The target, an importin N-terminal domain-containing protein from jawed vertebrates, or possibly one domain of it: MPAIMTMLADHAARQLLDFSQKLDINLLDNVVNCLYHGEGAQQRMAQEVLTHLKEHPDAWTRVDTILEFSQNMNTKYYGLQILENVIKTRWKILPRNQCEVVKHRKQSM

The starting binder, a nanobody: EVQLVESGGGLVQAGESLRLSCAASGSISNIDYMGWYRQPPGKQREGVAAIYFDDDLWYAESVKGRFAISKANAKNTVYLQMNSLRPEDTAVYYCKVLKGLTAYWGQGTQVTVSS

Co-folded model of the target and the binder:
């Protein structure tokens, strides 16, 4: 059983952290549910994957898709945490047109 | 790093009430989720009640109408008011918070409900 959980964690990390692929919303929802309702290794895996995704330089490009297509309020909240992180860490260095792009993507629901 | 200390557990008789507290300390800014879980003897840990980032509340079906989760204005302490206790509520009760994406757990407080 631990080997199966390790393989699922590898799959989630590879899929969710590969920005050349379309975001798998159902997989993201499952990982977020593991963070909230899981424990032990399952919860630690979710924390690790979601932290790396949120801190990825391209994470902001996922926010529109998360907010528009996820049916899970905790996953939508995670999308807002990505956006908050971008604003806090990059606001002073972003060109103004990039800031407007982020705002328009939040509105494209 | 967040430290959680549960208190308020004990031995009570069926039908009585008990109030659990979970005090958070350390780096407590940006706590977005607070929840109570329990592990009955010989069973897996299960969710009991939670407060989400927007103060929305959740309860397990087995405790709806009997238990109430709340938090102090300072947002450093979460409470679980447990009314009409039953022997099947006997468990170790754990507090969990999420700070960002990091989960922190308390060490648990024993609640024993005798018939």
């Amino acid at each position: 059983m631990p080997a199966i959980m390790t393989m699922l964690a590898d799959h989630a990390a590879r899929q969710l952290l590969d920005f050349s692929q379309k975001l798998d919303i159902n997989l993201l929802d499952n990982v977020v549910n593991c963070l909230y309702h899981g424990e032990g290794a399952q919860q630690r895996m979710a924390q690790e994957v979601l932290t790396h995704l949120k801190e990825h330089p391209d994470a902001w490009t996922r926010v529109d898709t998360i907010l528009e297509f996820s049916q899970n309020m905790n996953t939508k909240y995670y999308g807002l945490q990505i956006l908050e992180n971008v604003i806090k860490t990059r606001w002073k260095i972003l060109p103004r047109n990039q800031c407007e792009v982020v705002k328009h993507r939040k509105q494209s629901m | 790093e967040v430290q959680l200390v549960e208190s308020g557990g004990g031995l009570v008789q069926a039908g009585e009430s008990l109030r659990l507290s979970c005090a958070a300390s350390g780096s407590i800014s940006n706590i977005d989720y607070m929840g109570w879980y329990r592990q009955p003897p010989g069973k897996q840990r299960e969710g009991v009640a939670a407060i989400y980032f927007d103060d929305d509340l959740w309860y397990a079906e087995s405790v709806k109408g009997r238990f109430a989760i709340s938090k102090a204005n300072a947002k450093n302490t979460v409470y679980l008011q447990m009314n009409s206790l039953r022997p099947e509520d006997t468990a170790v009760y754990y507090c969990k918070v999420l700070k960002g994406l990091t989960a922190y757990w308390g060490q648990g407080t024993q609640v024993t409900v005798s018939s």

The site is mostly helical. It includes the target's aromatic Y36, Y77 and Y78, nonpolar L35, L50 and M73, and polar or charged H37, Q43, Q47, T51, K54, N74 and Q81, with G38 and E39 in a loop. Numbering is sequential along each chain and follows no antibody scheme. All structures and binding outcomes here are computed rather than measured. Each variant is built on, and compared with, the best design so far, called the template.

The first mutation is Y33W in the binder's CDR1 loop. The starting design has no reliable docked position, so the tyrosine's partners are unknown. Once Y33W is in the sequence, predicted affinity is lower. The variant cannot be placed reliably either, leaving no contacts to explain the loss.

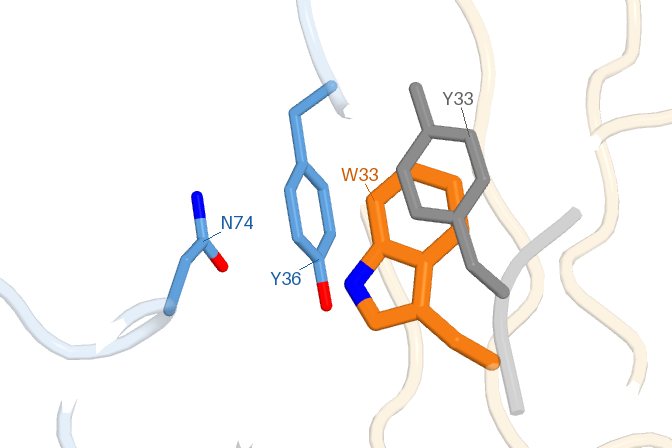
Y33W near target Y36 and N74, with the old side chain gray, the new one orange and target residues blue. In every panel, a dashed line is a polar contact in that particular model; only those that persist from model to model count as bonds in the text.

Y33S and Y52K replace tyrosines in CDR1 and CDR2, both without known partners, with a small polar residue and a positive one. Given these mutations, predicted binding drops. Losing aromatic surface may matter, but the placement remains uncertain.

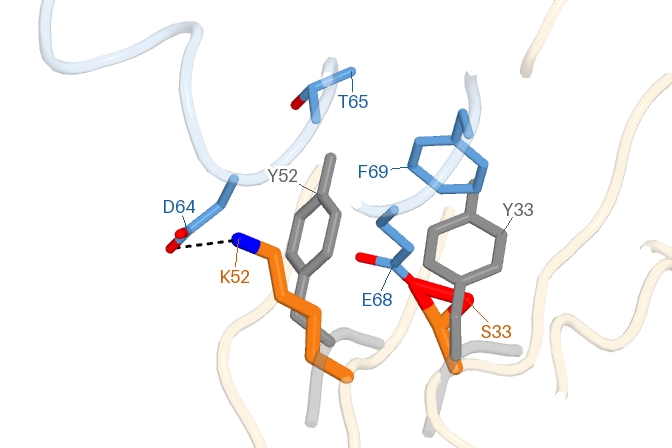
Y33S and Y52K, with the old binder laid onto the new pose near target D64, T65, E68 and F69.

G100N adds an amide side chain to a CDR3 glycine whose surroundings are unknown. For this variant, binding is expected to deteriorate. No trustworthy complex emerges to show why, and the starting design stays the template.

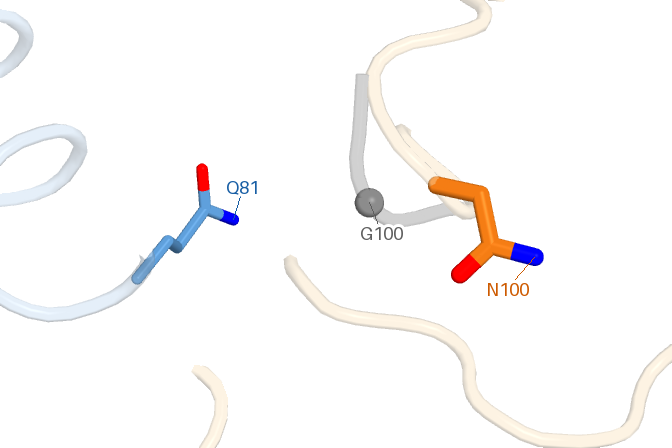
G100N near target Q81.

D32H replaces an acid in CDR1 with a ring, and L98I moves a side-chain branch in CDR3. Neither old residue has established contacts. Under these mutations, the interface is predicted to become stronger, and both enter the template. The binder now has a well-defined position: its H32 hydrogen-bonds to target Y36 and lies against Y36 and Y77, while its I98 rests on target L35 and Y36. Histidine plausibly suits this aromatic patch better than aspartate, though the credit cannot be divided between the mutations.

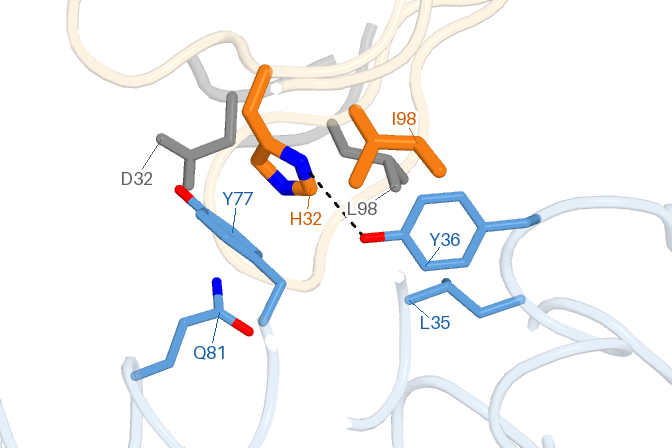
D32H and L98I with target L35, Y36, Y77 and Q81.

Y33K and F53I change the binder's Y33, which leans on target Y36, and its CDR2 residue F53, which touches target M73 and Y77. Versus the template, the variant is predicted to bind far worse. Its position becomes uncertain, suggesting that one or both rings help seat the binder against the target's tyrosines.

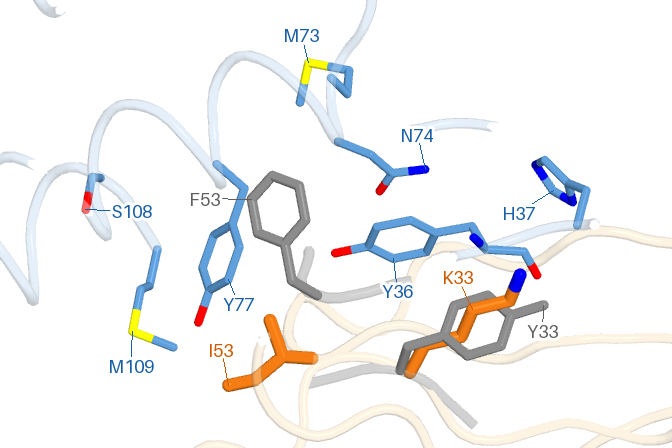
Y33K and F53I, laid onto the earlier design's pose near target Y36, H37, M73, N74 and Y77.

Y52A trims a ring that contacts target N74, while I98L restores leucine beside target L35 and Y36. With both in the sequence, computed affinity is lower. The model no longer settles on a placement, and either the missing ring or the altered branching could be responsible.

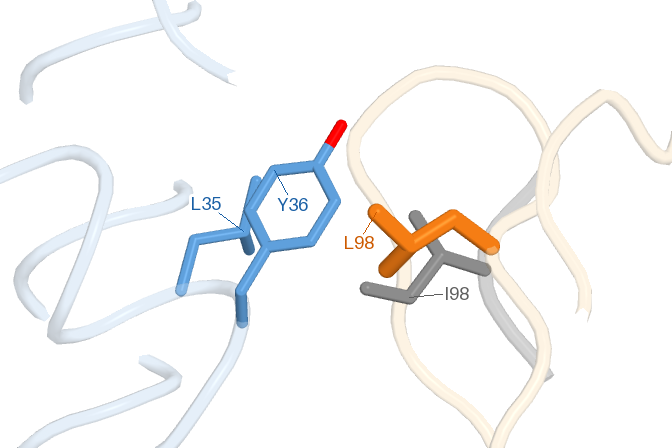
I98L beside target L35 and Y36.

H32L removes the histidine at target Y36 and Y77. It comes with K96S, which shortens a CDR3 lysine that hydrogen-bonds to target Q43 and the backbone of L35, Y36 and G38. Given this pair, predicted binding drops sharply, and no dependable complex remains. Lost hydrogen bonds are a likely cause, since leucine's side chain cannot form them and serine lacks lysine's reach.

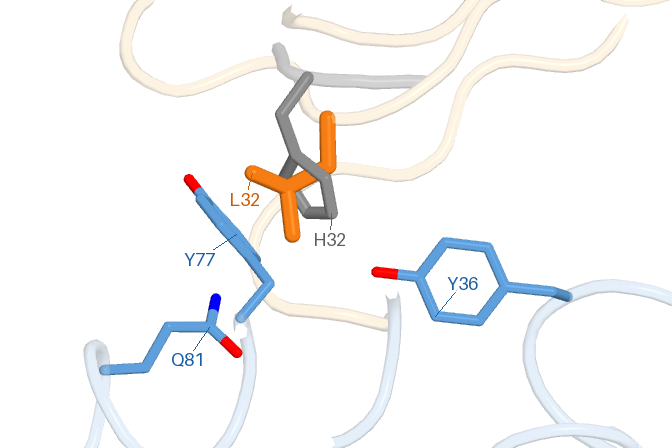
H32L, laid onto the earlier design's pose near target Y36, Y77 and Q81.

G100E puts glutamate where the binder's backbone hydrogen-bonds to target Q81. For this variant, modelled binding persists essentially unchanged. The backbone bond survives and the acid finds no partner, which may explain the tie. The template keeps glycine.

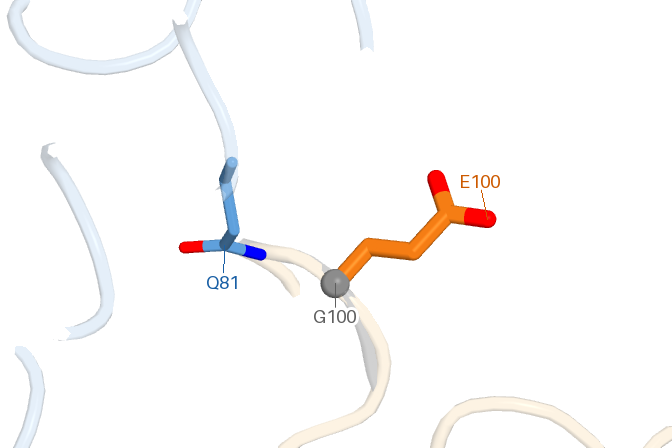
G100E beside target Q81.

Y33E and Y52R place charges where the binder's tyrosines meet target Y36 and N74, respectively. Under these mutations, the interface is expected to become much weaker. The binder loses its defined position, perhaps because charged chains substitute poorly for this pair of broad rings.

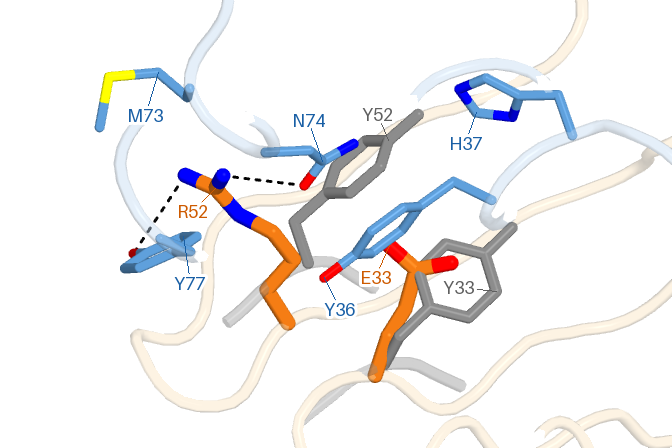
Y33E and Y52R with target Y36, H37, M73, N74 and Y77.

Y33W returns, now on a template whose Y33 rests against target Y36. Versus that template, it is predicted to bind better, and it is carried forward. W33 still meets target Y36, and the binder's framework Y37 gains a hydrogen bond to target H37, although binder H32 loses its packing against Y36 in this model. The larger ring may fill the space better. The same mutation was unfavorable before H32 and I98 arrived, so its value depends on the surrounding sequence.

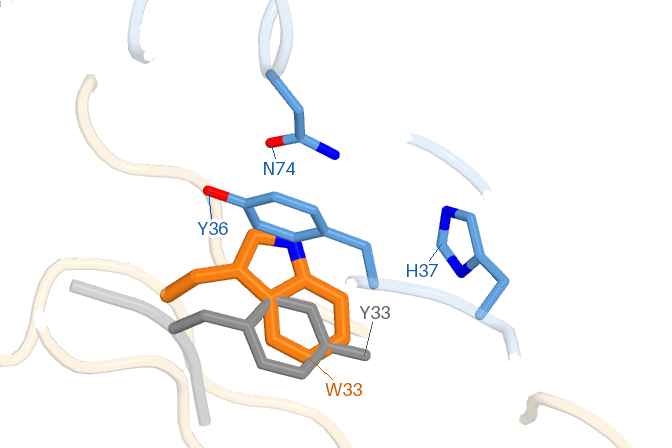
Y33W with target Y36, H37 and N74.

L101D changes a CDR3 leucine nestled among target L50, T51, K54 and Y78. Once it is in the sequence, predicted affinity is far lower. D101 touches target L50 and forms a salt bridge with K54, but leaves T51 and Y78. Hydrogen bonds from binder G100 to target Q81 and from binder T102 to target Q47 also disappear. The salt bridge and new contacts elsewhere apparently cannot repay the loss of nonpolar packing.

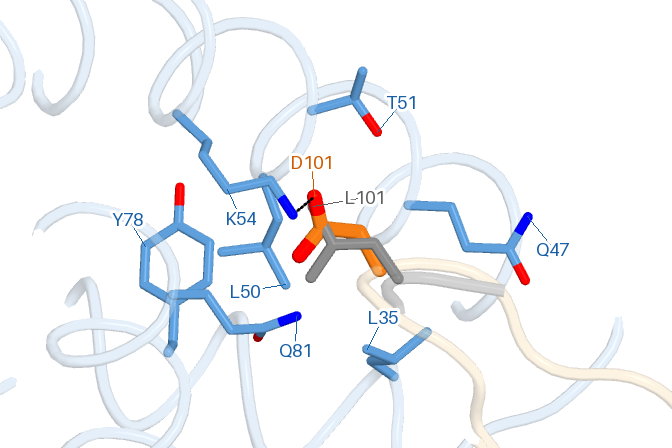
L101D among target L50, T51, K54, Y78 and their neighbors.

D56G in CDR2 and K99D in CDR3 change residues with no consistent target partner. Given these mutations, predicted binding rises, and both join the template. Neither new residue steadily touches the target, but binder N30 gains a hydrogen bond to target Y77, and binder I98 picks up its intermittent contact with target L35. An indirect effect on loop shape is possible, though the contacts establish neither the cause nor which mutation matters.

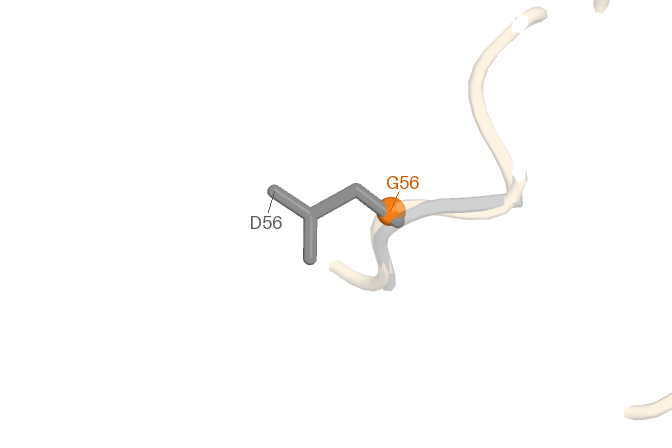
D56G, with no target residue close enough to draw.

H32N and I98L alter the histidine at target Y36 and Y77 and the isoleucine at target L35 and Y36. For this variant, binding is predicted to deteriorate greatly. L98 keeps the same partners, while N32 retains the hydrogen bond to target Y36 but packs only against Y77. The bond from binder G100 to target Q81 also goes. A hydrogen bond alone may not replace the histidine ring, although leucine's shape could contribute too.

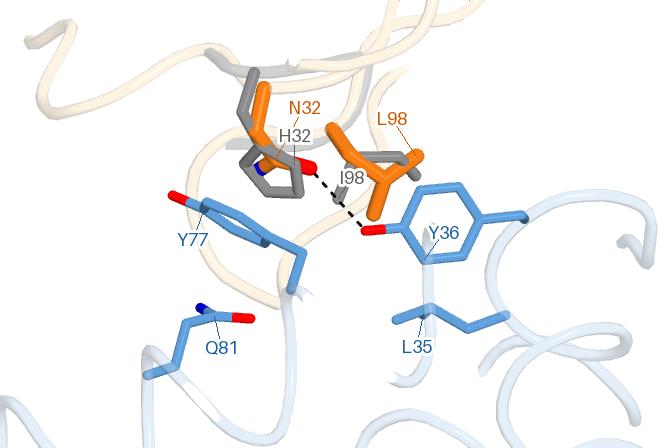
H32N and I98L with target L35, Y36, Y77 and Q81.

G100T and L101V put beta-branched residues in place of the glycine bonded to target Q81 and the leucine among target L50, T51, K54 and Y78. Under this pair, the modelled interface becomes much weaker. T100 keeps the backbone bond, but V101 reaches only target T51 and Y78. Valine is probably too short, and branching close to the backbone may also constrain the loop.

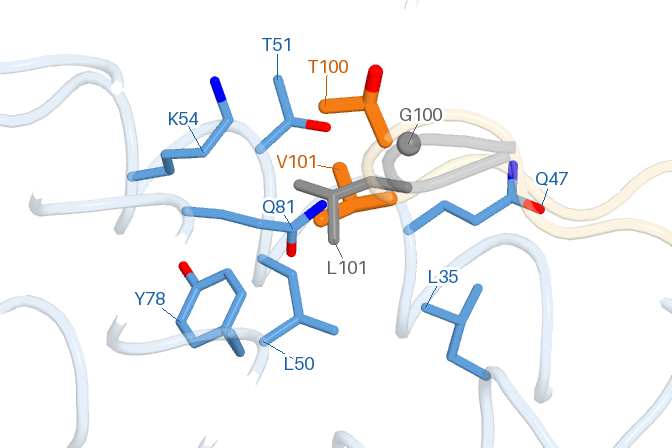
G100T and L101V with target L50, T51, K54, Y78 and Q81.

Y52R alone replaces a tyrosine that now touches target M73 and N74. Versus the template, it is predicted to bind about equally well, and it is not adopted. R52 keeps the M73 contact, while binder Y37, F53 and G100 lose links to target H37, M73 and Q81, respectively. Those losses do not explain a tie. The tolerance does hint that Y33E was the costlier part of the earlier pair, albeit on a different template.

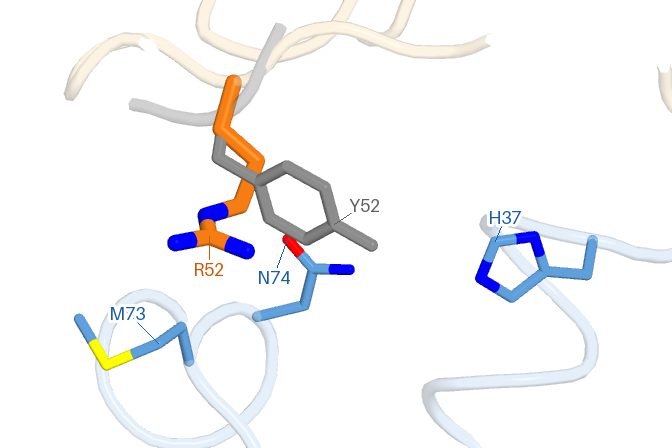
Y52R with target H37, M73 and N74.

N30V and H32Y change the CDR1 residues that hydrogen-bond to target Y77 and Y36, respectively. With both in the sequence, expected affinity is far lower. V30 has no lasting contact, and Y32 lies against target Y77 and Q81, away from Y36. Both original hydrogen bonds are gone, and new contacts from binder D54 to target Y77 seem not to compensate.

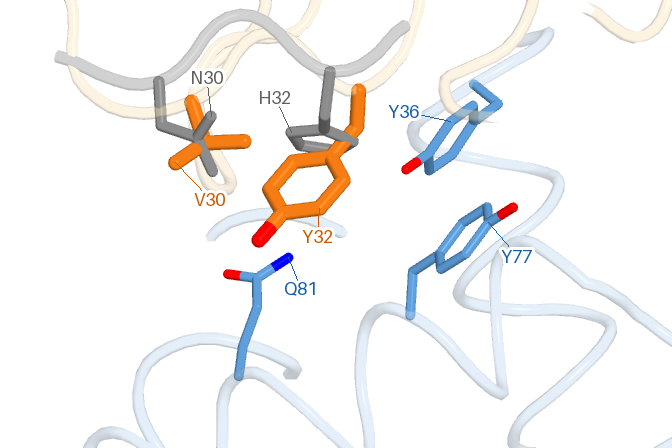
N30V and H32Y with target Y36, Y77 and Q81.

Y52A and F53H shrink the CDR2 rings that together cover target M73, N74 and Y77. Given these mutations, computed binding drops. A52 no longer engages the target, and H53 touches only Y77. Uncovering the nonpolar M73 is a plausible cost, alongside lost hydrogen bonds to target H37 and Q81.

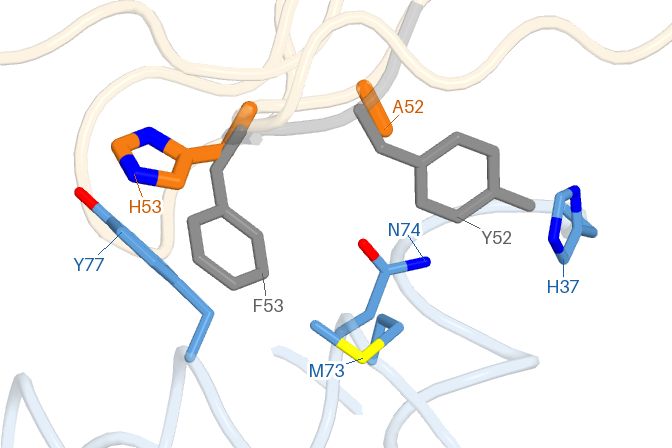
Y52A and F53H with target H37, M73, N74 and Y77.

Y52K and K96S replace the ring at target M73 and N74 and the lysine bonded to target Q43 and the backbone around Y36. For this variant, binding is expected to deteriorate severely, and its placement becomes unreliable. Both variants containing K96S fare badly, while position 52 tolerates arginine, so suspicion falls on losing K96, though that mutation is never tested alone.

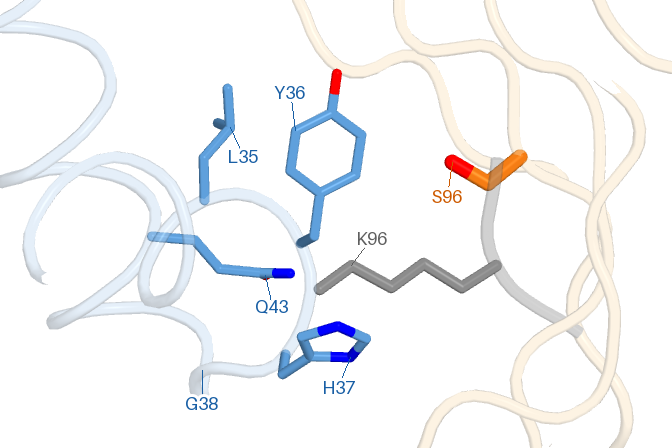
K96S with target L35, Y36, H37, G38 and Q43.

The best design overall carries D32H, Y33W, D56G, L98I and K99D. It has a confidently modelled interface and is predicted to bind far better than the start.

Its sequence: EVQLVESGGGLVQAGESLRLSCAASGSISNIHWMGWYRQPPGKQREGVAAIYFDDGLWYAESVKGRFAISKANAKNTVYLQMNSLRPEDTAVYYCKVIDGLTAYWGQGTQVTVSS

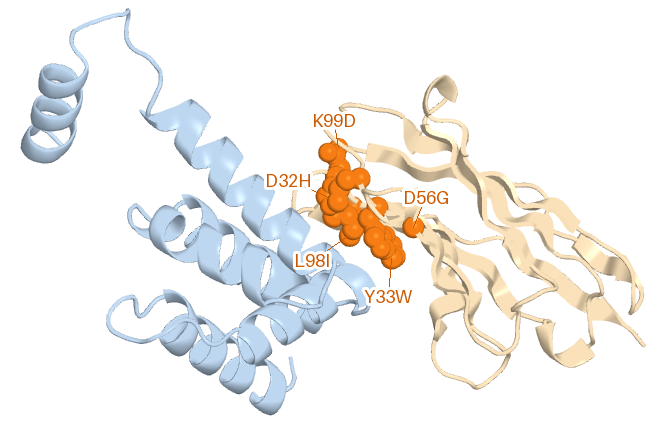
The whole final complex, with the target pale blue, the binder pale orange and side chains that differ from the start as orange spheres.

The predictions favor a binder that surrounds target L35, Y36 and Y77 with rings and nonpolar surface, secured by hydrogen bonds. On the binder, that means histidine at 32 together with isoleucine at 98, tryptophan at 33 once those are present, and probably a hydrogen-bonding residue at 30. They also favor a long lysine at 96 to reach the target backbone, leucine at 101 for the patch around target L50 and Y78, and phenylalanine at 53 over target M73 and Y77. The binder's framework adds untested polar links from Y37, R45 and W105 to target H37, E39 and Q43, respectively.

Binder position 52 accepts tyrosine or arginine, position 100 accepts glycine or glutamate, and G56 with D99 is favored without steady contact from either. The predictions argue against a charge or a shorter chain at 101. With less certainty, because the mutations came in pairs, they also argue against charging position 33, replacing H32, shortening K96 or shrinking both CDR2 rings.